Student: What surface does this nanobody cover on its target, a thioesterase from unclassified Bacteroidota?

The target, possibly one domain of the protein: MFNPSSLVRRAARGDDRGDNDDASLNDDASLTKVCAESTPWPENASWYEDSWCELSRLKQVILDNMPITEHLQFSLFRDAAERLVATAPLEPNANHRQTAFGGSLSMLATIAGWAMTRLVLRERDYADASVVIQKSSIDYCGPVCGDLVMQCAWPSEEKRASFFDTLDRWGKARLPLRCTTAVADGQETVVFDGSYVALLR

The starting nanobody: QVQLVESGGGLVQAGGSLRLSCAASGSTFSKYPMGWYRQAPGKQRDFLAVIFTNGVTIYADSVKGRFTISRDNAKNTAYLQMNSLKVEDTAVYYCAAFRDLSKRPDYWGQGTQVTVSS

Tutor: It covers a patch of strands, helices and loops. Nonpolar target residues F77, V85 and V149 meet the binder's CDR2, with CDR3 also reaching F77. Target K59 and S75 offer polar contacts to CDR3, and D147 to CDR2. Numbering is sequential along each chain, not by an antibody scheme. All structures and binding effects here come from computation, not from laboratory measurement.

Student: What does I58V/D100I do to the starting binder?

Tutor: Predicted binding is much weaker, with no reliable pose. Binder I58 rests against target D79 and V85, while D100 forms a salt bridge with target K59 and a hydrogen bond to S75. Valine shortens the first side chain, and isoleucine can make neither polar contact. Either loss could matter.

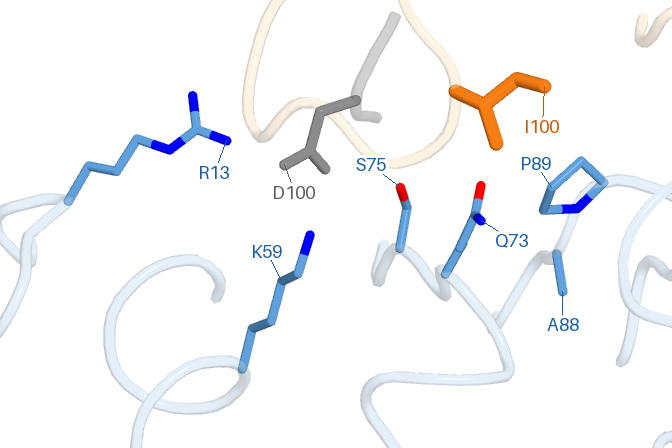
D100I overlaid on the earlier pose near target K59 and S75, with the old side chain gray, the new one orange and target residues blue. Dashes in these pictures mark polar contacts in a single prediction; a bond that most other predictions lack is treated as absent in the text.

Student: And V50F/S102W?

Tutor: It comes out far behind in the prediction, and its placement is uncertain. Binder V50 already touches target F77, and S102 lies loosely beside target S56, K59 and L76. Both replacements are bulky aromatics, so crowding is a plausible cause.

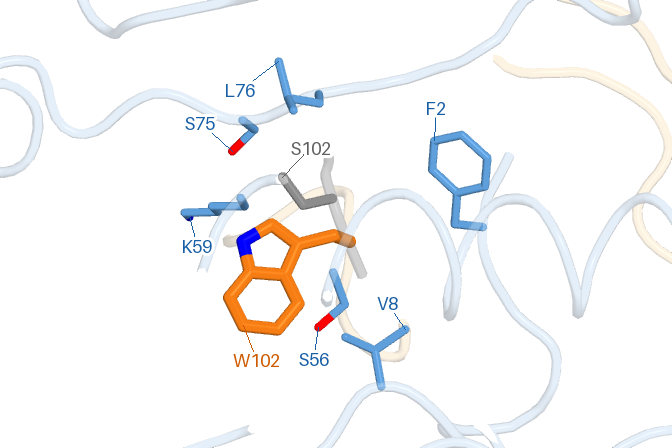
S102W with target S56, K59, S75 and L76.

Student: How does T53G/P105L fare?

Tutor: Much weaker binding is predicted, again without a trustworthy pose. Binder T53 hydrogen-bonds to target D147, including its backbone, and glycine has no hydroxyl to offer. P105 has no lasting target contact, though replacing a proline may loosen CDR3.

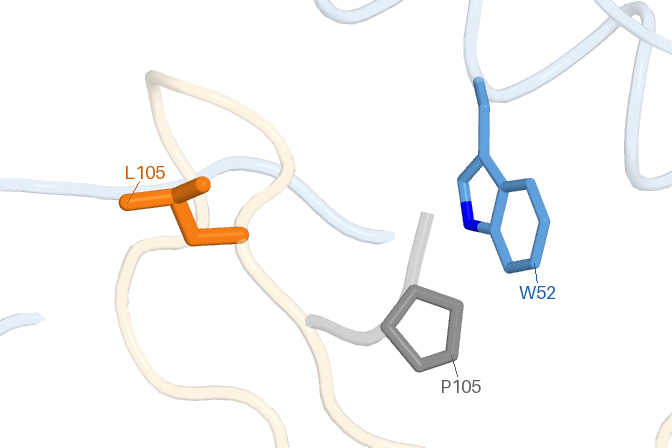
P105L overlaid on the earlier pose, with target W52.

Student: What about S102N/P105G?

Tutor: Predicted binding is about level, so the start remains the current lead. Where serine only grazes the surface, binder N102 nestles against target K59, S75 and L76 and hydrogen-bonds to S56 and the L76 backbone. Position 105 stays free of steady contacts, and binder V50 loses target F77. Gains and losses may cancel.

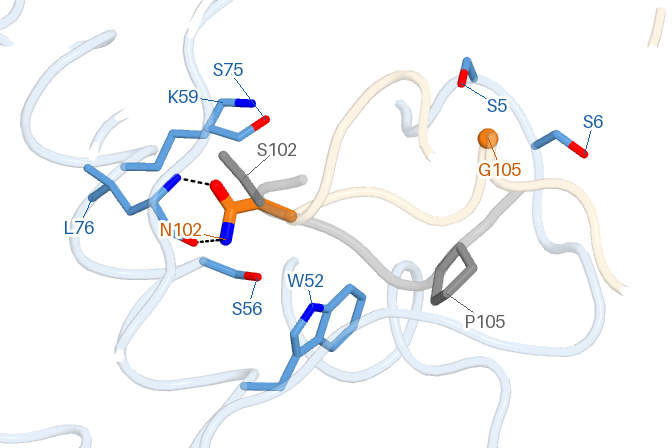
S102N/P105G with target W52, S56, K59, S75 and L76.

Student: What happens with I58N/S102V?

Tutor: The pair falls far behind in the prediction, leaving no dependable pose. Asparagine puts a polar group where binder I58 meets target V85, and valine removes the hydroxyl at 102. I cannot separate their effects.

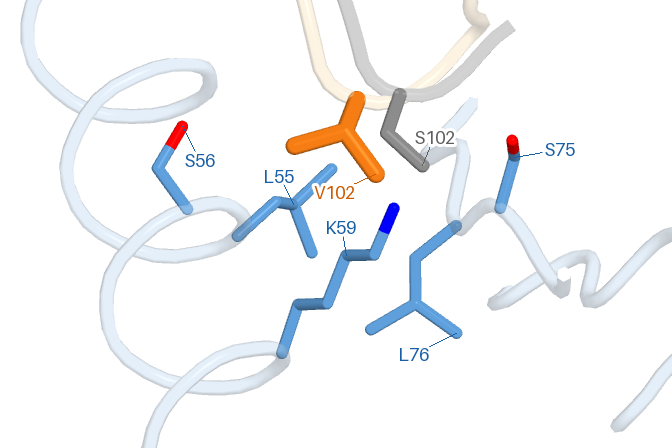
S102V with target L55, S56, K59, S75 and L76.

Student: And F52L/S102N?

Tutor: Predicted binding is stronger, and this becomes the current lead. Binder L52 keeps the phenylalanine's contact with target V149 but gives up T87. N102 hydrogen-bonds through its backbone to target W52 and S56, and also bonds to the L76 backbone. The pose shifts, with binder F47 moving from target F77 to W47. Since S102N also appears in the level step, the gain may depend on its partner edit.

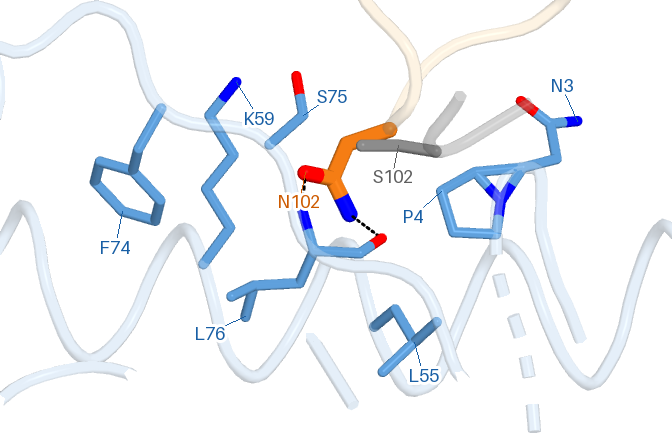
S102N with target L55, K59, F74, S75 and L76.

Student: On that lead, what does F98H/R104P do?

Tutor: It comes out ahead in the prediction and takes over as the current lead. Binder R104, which begins in a salt bridge with target E49, by now only brushes N26 and W52. Proline instead sits against the target loop at T39, P40 and W41, as the pose moves. Its compact ring plausibly suits the proline and tryptophan there. Neither residue at 98 has a steady contact, but an indirect contribution is possible.

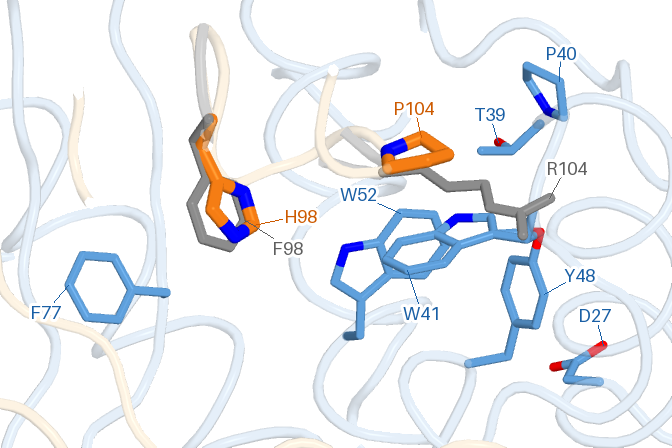
F98H/R104P with target T39, P40, W41 and Y48.

Student: How about G55A/P105M?

Tutor: Predicted binding is weaker. Binder P105 now leans on target W41, and methionine loses that contact. Position 55 stays at the edge of target A184. In the shifted pose, binder D100 loses its hydrogen bond to target S75 and L101 leaves F77, which may outweigh new contacts with target T87 and A80.

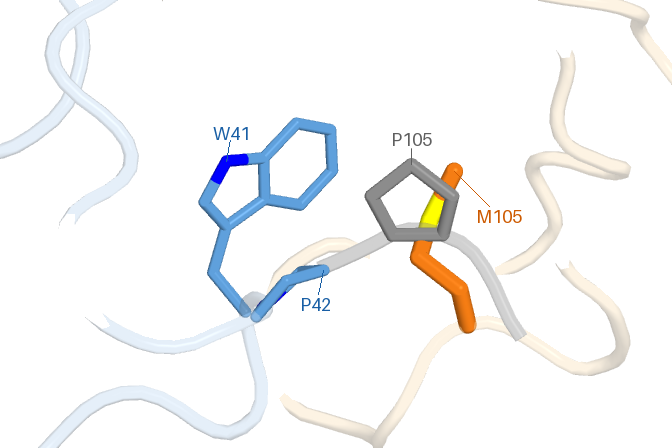
P105M with target W41 and P42.

Student: What comes of G55L/D100F?

Tutor: It trails by a wide margin in the prediction, with no convincing pose. Phenylalanine cannot replace binder D100's charge pairing with target K59 or its hydrogen bond to S75. Leucine also adds bulk near target A184, where glycine's flexibility may be useful.

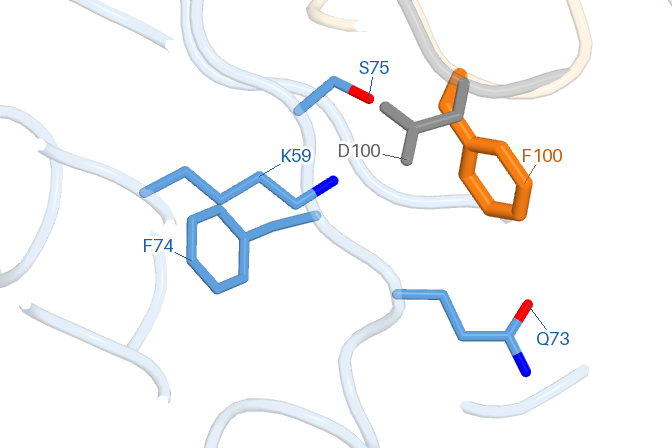
D100F overlaid on the earlier pose, with target K59, Q73, F74 and S75.

Student: And L52E/D100N?

Tutor: Predicted binding drops sharply, and the pose is unresolved. Glutamate brings a charge to where binder L52 meets nonpolar target V149. Asparagine keeps roughly D100's shape but lacks the charge that pairs with target K59. Both are plausible costs.

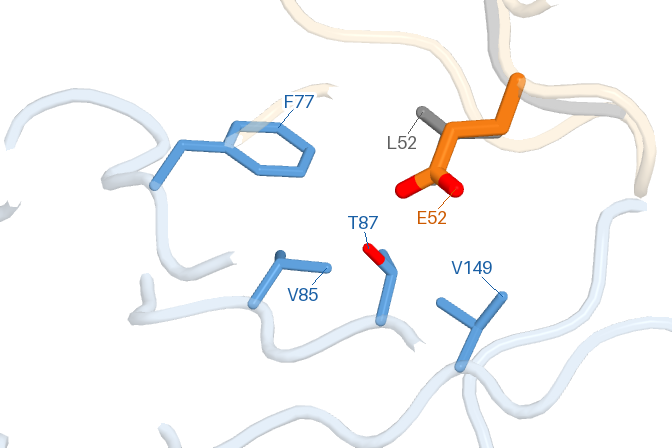
L52E overlaid on the earlier pose, with target F77, V85, T87 and V149.

Student: What does P33Q/K103S do?

Tutor: Stronger binding is predicted, making this the current lead. Binder position 33 has no steady target contact before or after. K103 skims target W41 and W52, and serine skims only W41. The pose shifts, but these contacts do not explain the gain.

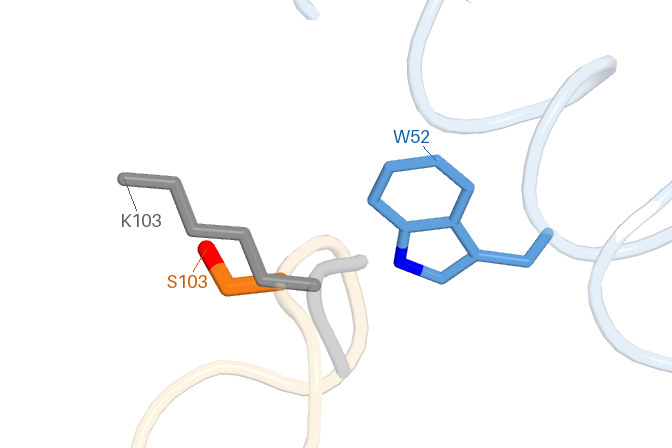
K103S with target W52.

Student: How does N54D/I58N compare with that lead?

Tutor: It comes out far behind in the prediction. Binder D54 still touches target V149 but lacks N54's hydrogen bond to the A182 backbone; aspartate has no side-chain donor. N58 gains hydrogen bonds to the target backbone at R78 and D79, yet loses isoleucine's contact with V85. As the pose shifts, binder L52 leaves target V149 and V56 leaves A182. The new bonds apparently do not compensate.

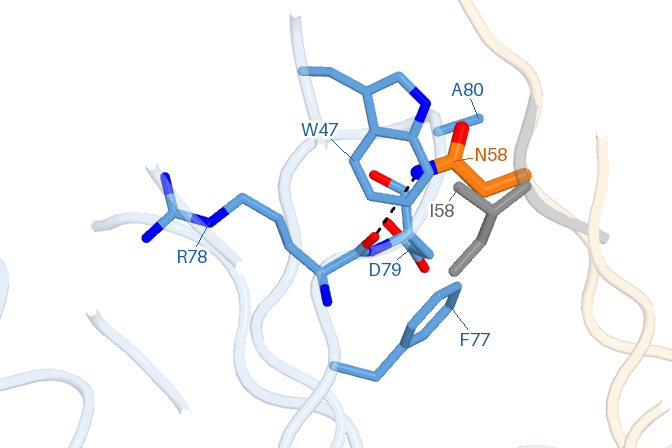
I58N with target W47, F77, R78, D79 and A80, the old binder overlaid on the new pose.

Student: And I58P/D100N?

Tutor: Predicted binding is far weaker, and no pose is credible. Binder I58 spans target F77, D79 and V85; proline has less reach and may distort the binder's strand. Asparagine again removes the charge facing target K59.

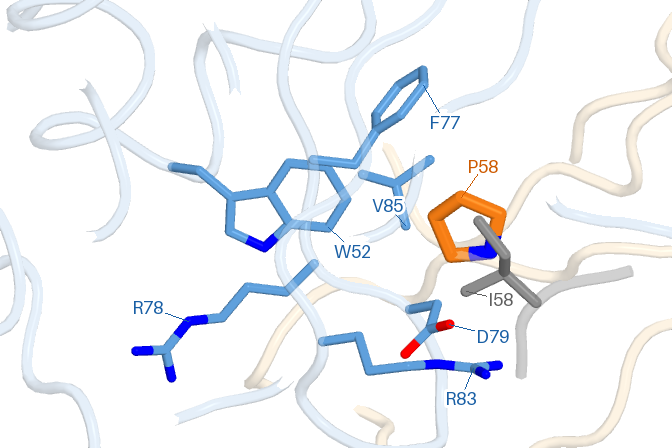
I58P with target F77, D79, R83 and V85.

Student: What about G55W/P104L?

Tutor: The prediction puts it far behind. Binder W55 only grazes target A184, as glycine does, and L104 keeps proline's contacts with target P40 and W41. The pose shifts and binder F47 gains target Y48. These contacts leave the drop unexplained, though glycine and proline may both help shape their loops.

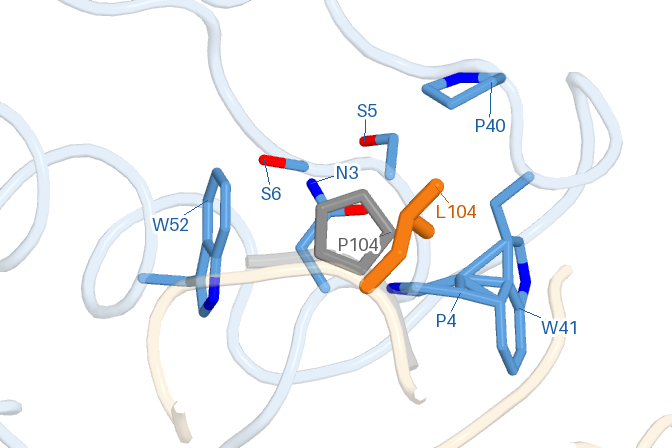
P104L with target P40, W41 and W52.

Student: How does Y59K/N102Q fare?

Tutor: Predicted binding weakens. Binder position 59 stays marginal to target D79. The longer Q102 keeps its bond to the target L76 backbone and adds bonds to W52 and L55, but loses S56. With the pose altered, binder K64 loses its salt bridge to target D79, and L101 its backbone hydrogen bond to S75. Those losses may account for the result.

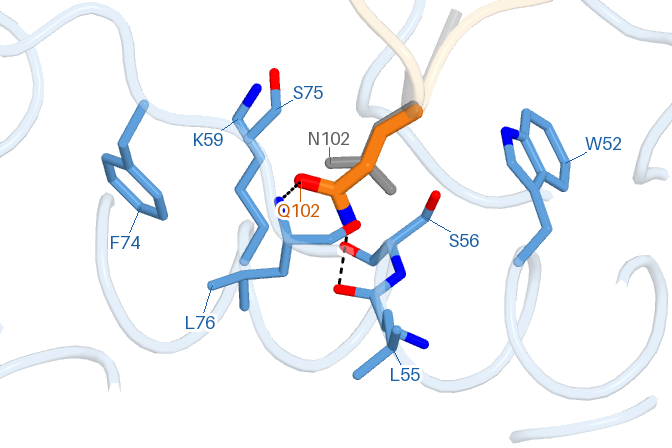
N102Q with target W52, L55, S56, K59 and L76, the old binder overlaid on the new pose.

Student: And L52F/I58L?

Tutor: It lands far behind in the prediction. Binder F52 reaches target V85 and T87 as well as V149, and L58 adds target R83 to isoleucine's contacts. Touching more residues does not explain a loss; perhaps the side chains fit less comfortably around target V85, which both now meet.

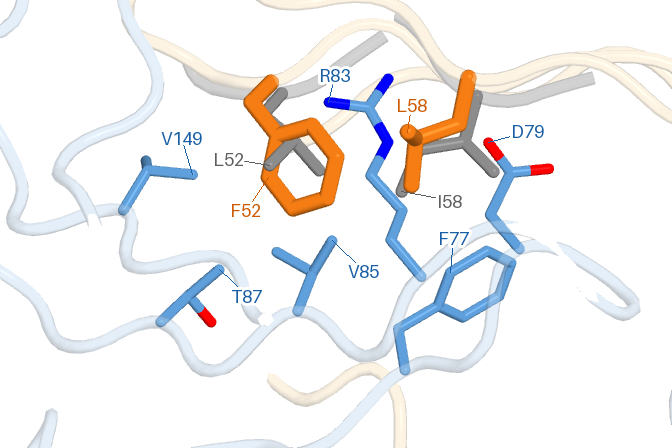
L52F/I58L with target F77, D79, R83, V85, T87 and V149.

Student: What does T53N/N54L do?

Tutor: Much weaker binding is predicted, without a settled pose. Binder T53 hydrogen-bonds to target D147, and N54 to the A182 backbone. Asparagine at 53 changes the donor's reach, and leucine at 54 has no side-chain donor, so both bonds may be at risk.

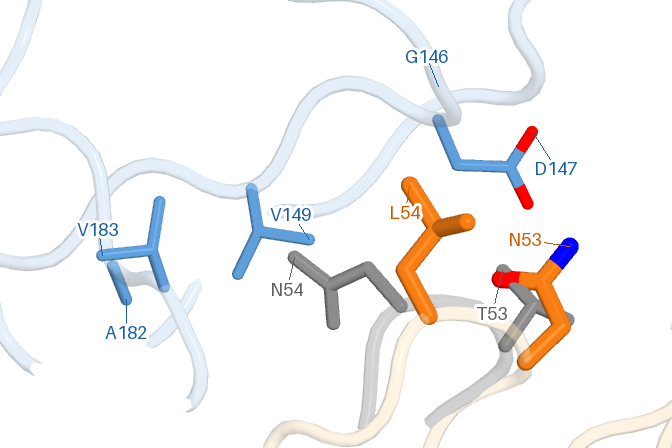
T53N/N54L overlaid on the earlier pose, with target D147, V149, A182 and V183.

Student: Which design is best overall?

Tutor: The one carrying P33Q/F52L/F98H/S102N/K103S/R104P. Its predicted binding is far stronger than the start's, and its modelled interface is confident.

Its sequence: QVQLVESGGGLVQAGGSLRLSCAASGSTFSKYQMGWYRQAPGKQRDFLAVILTNGVTIYADSVKGRFTISRDNAKNTAYLQMNSLKVEDTAVYYCAAHRDLNSPPDYWGQGTQVTVSS

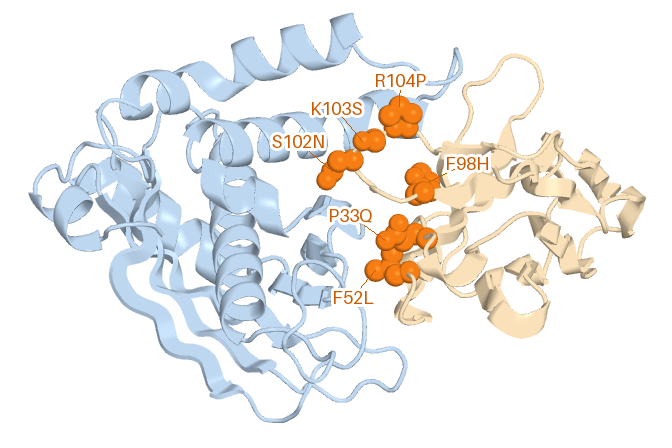
The final complex, target pale blue and binder pale orange, with side chains that differ from the start as orange spheres.

Student: So what does this target want from a binder?

Tutor: The predictions favor moderately sized nonpolar side chains over the strands: binder L52 on target V149, I58 across F77, D79 and V85, and V50 and L101 joining F47 on target F77.

Around these they favor well-placed polar groups. Binder D100 supplies a negative charge for target K59, and N102 a short amide beside target S56 and L76. Binder T53 bonds to target D147, N54 to the A182 backbone, and K64 pairs with D79 and E82. Binder prolines 104 and 105 lie against target W41, with framework W108 alongside.

Every step that replaces binder D100, I58, T53, N54 or G55 comes out behind, although edits always come in pairs, so no single cost is established. The predictions argue against removing the charge at 100, placing a charge at 52, adding bulk at 55 or 102, and assuming that extra contacts mean a better fit.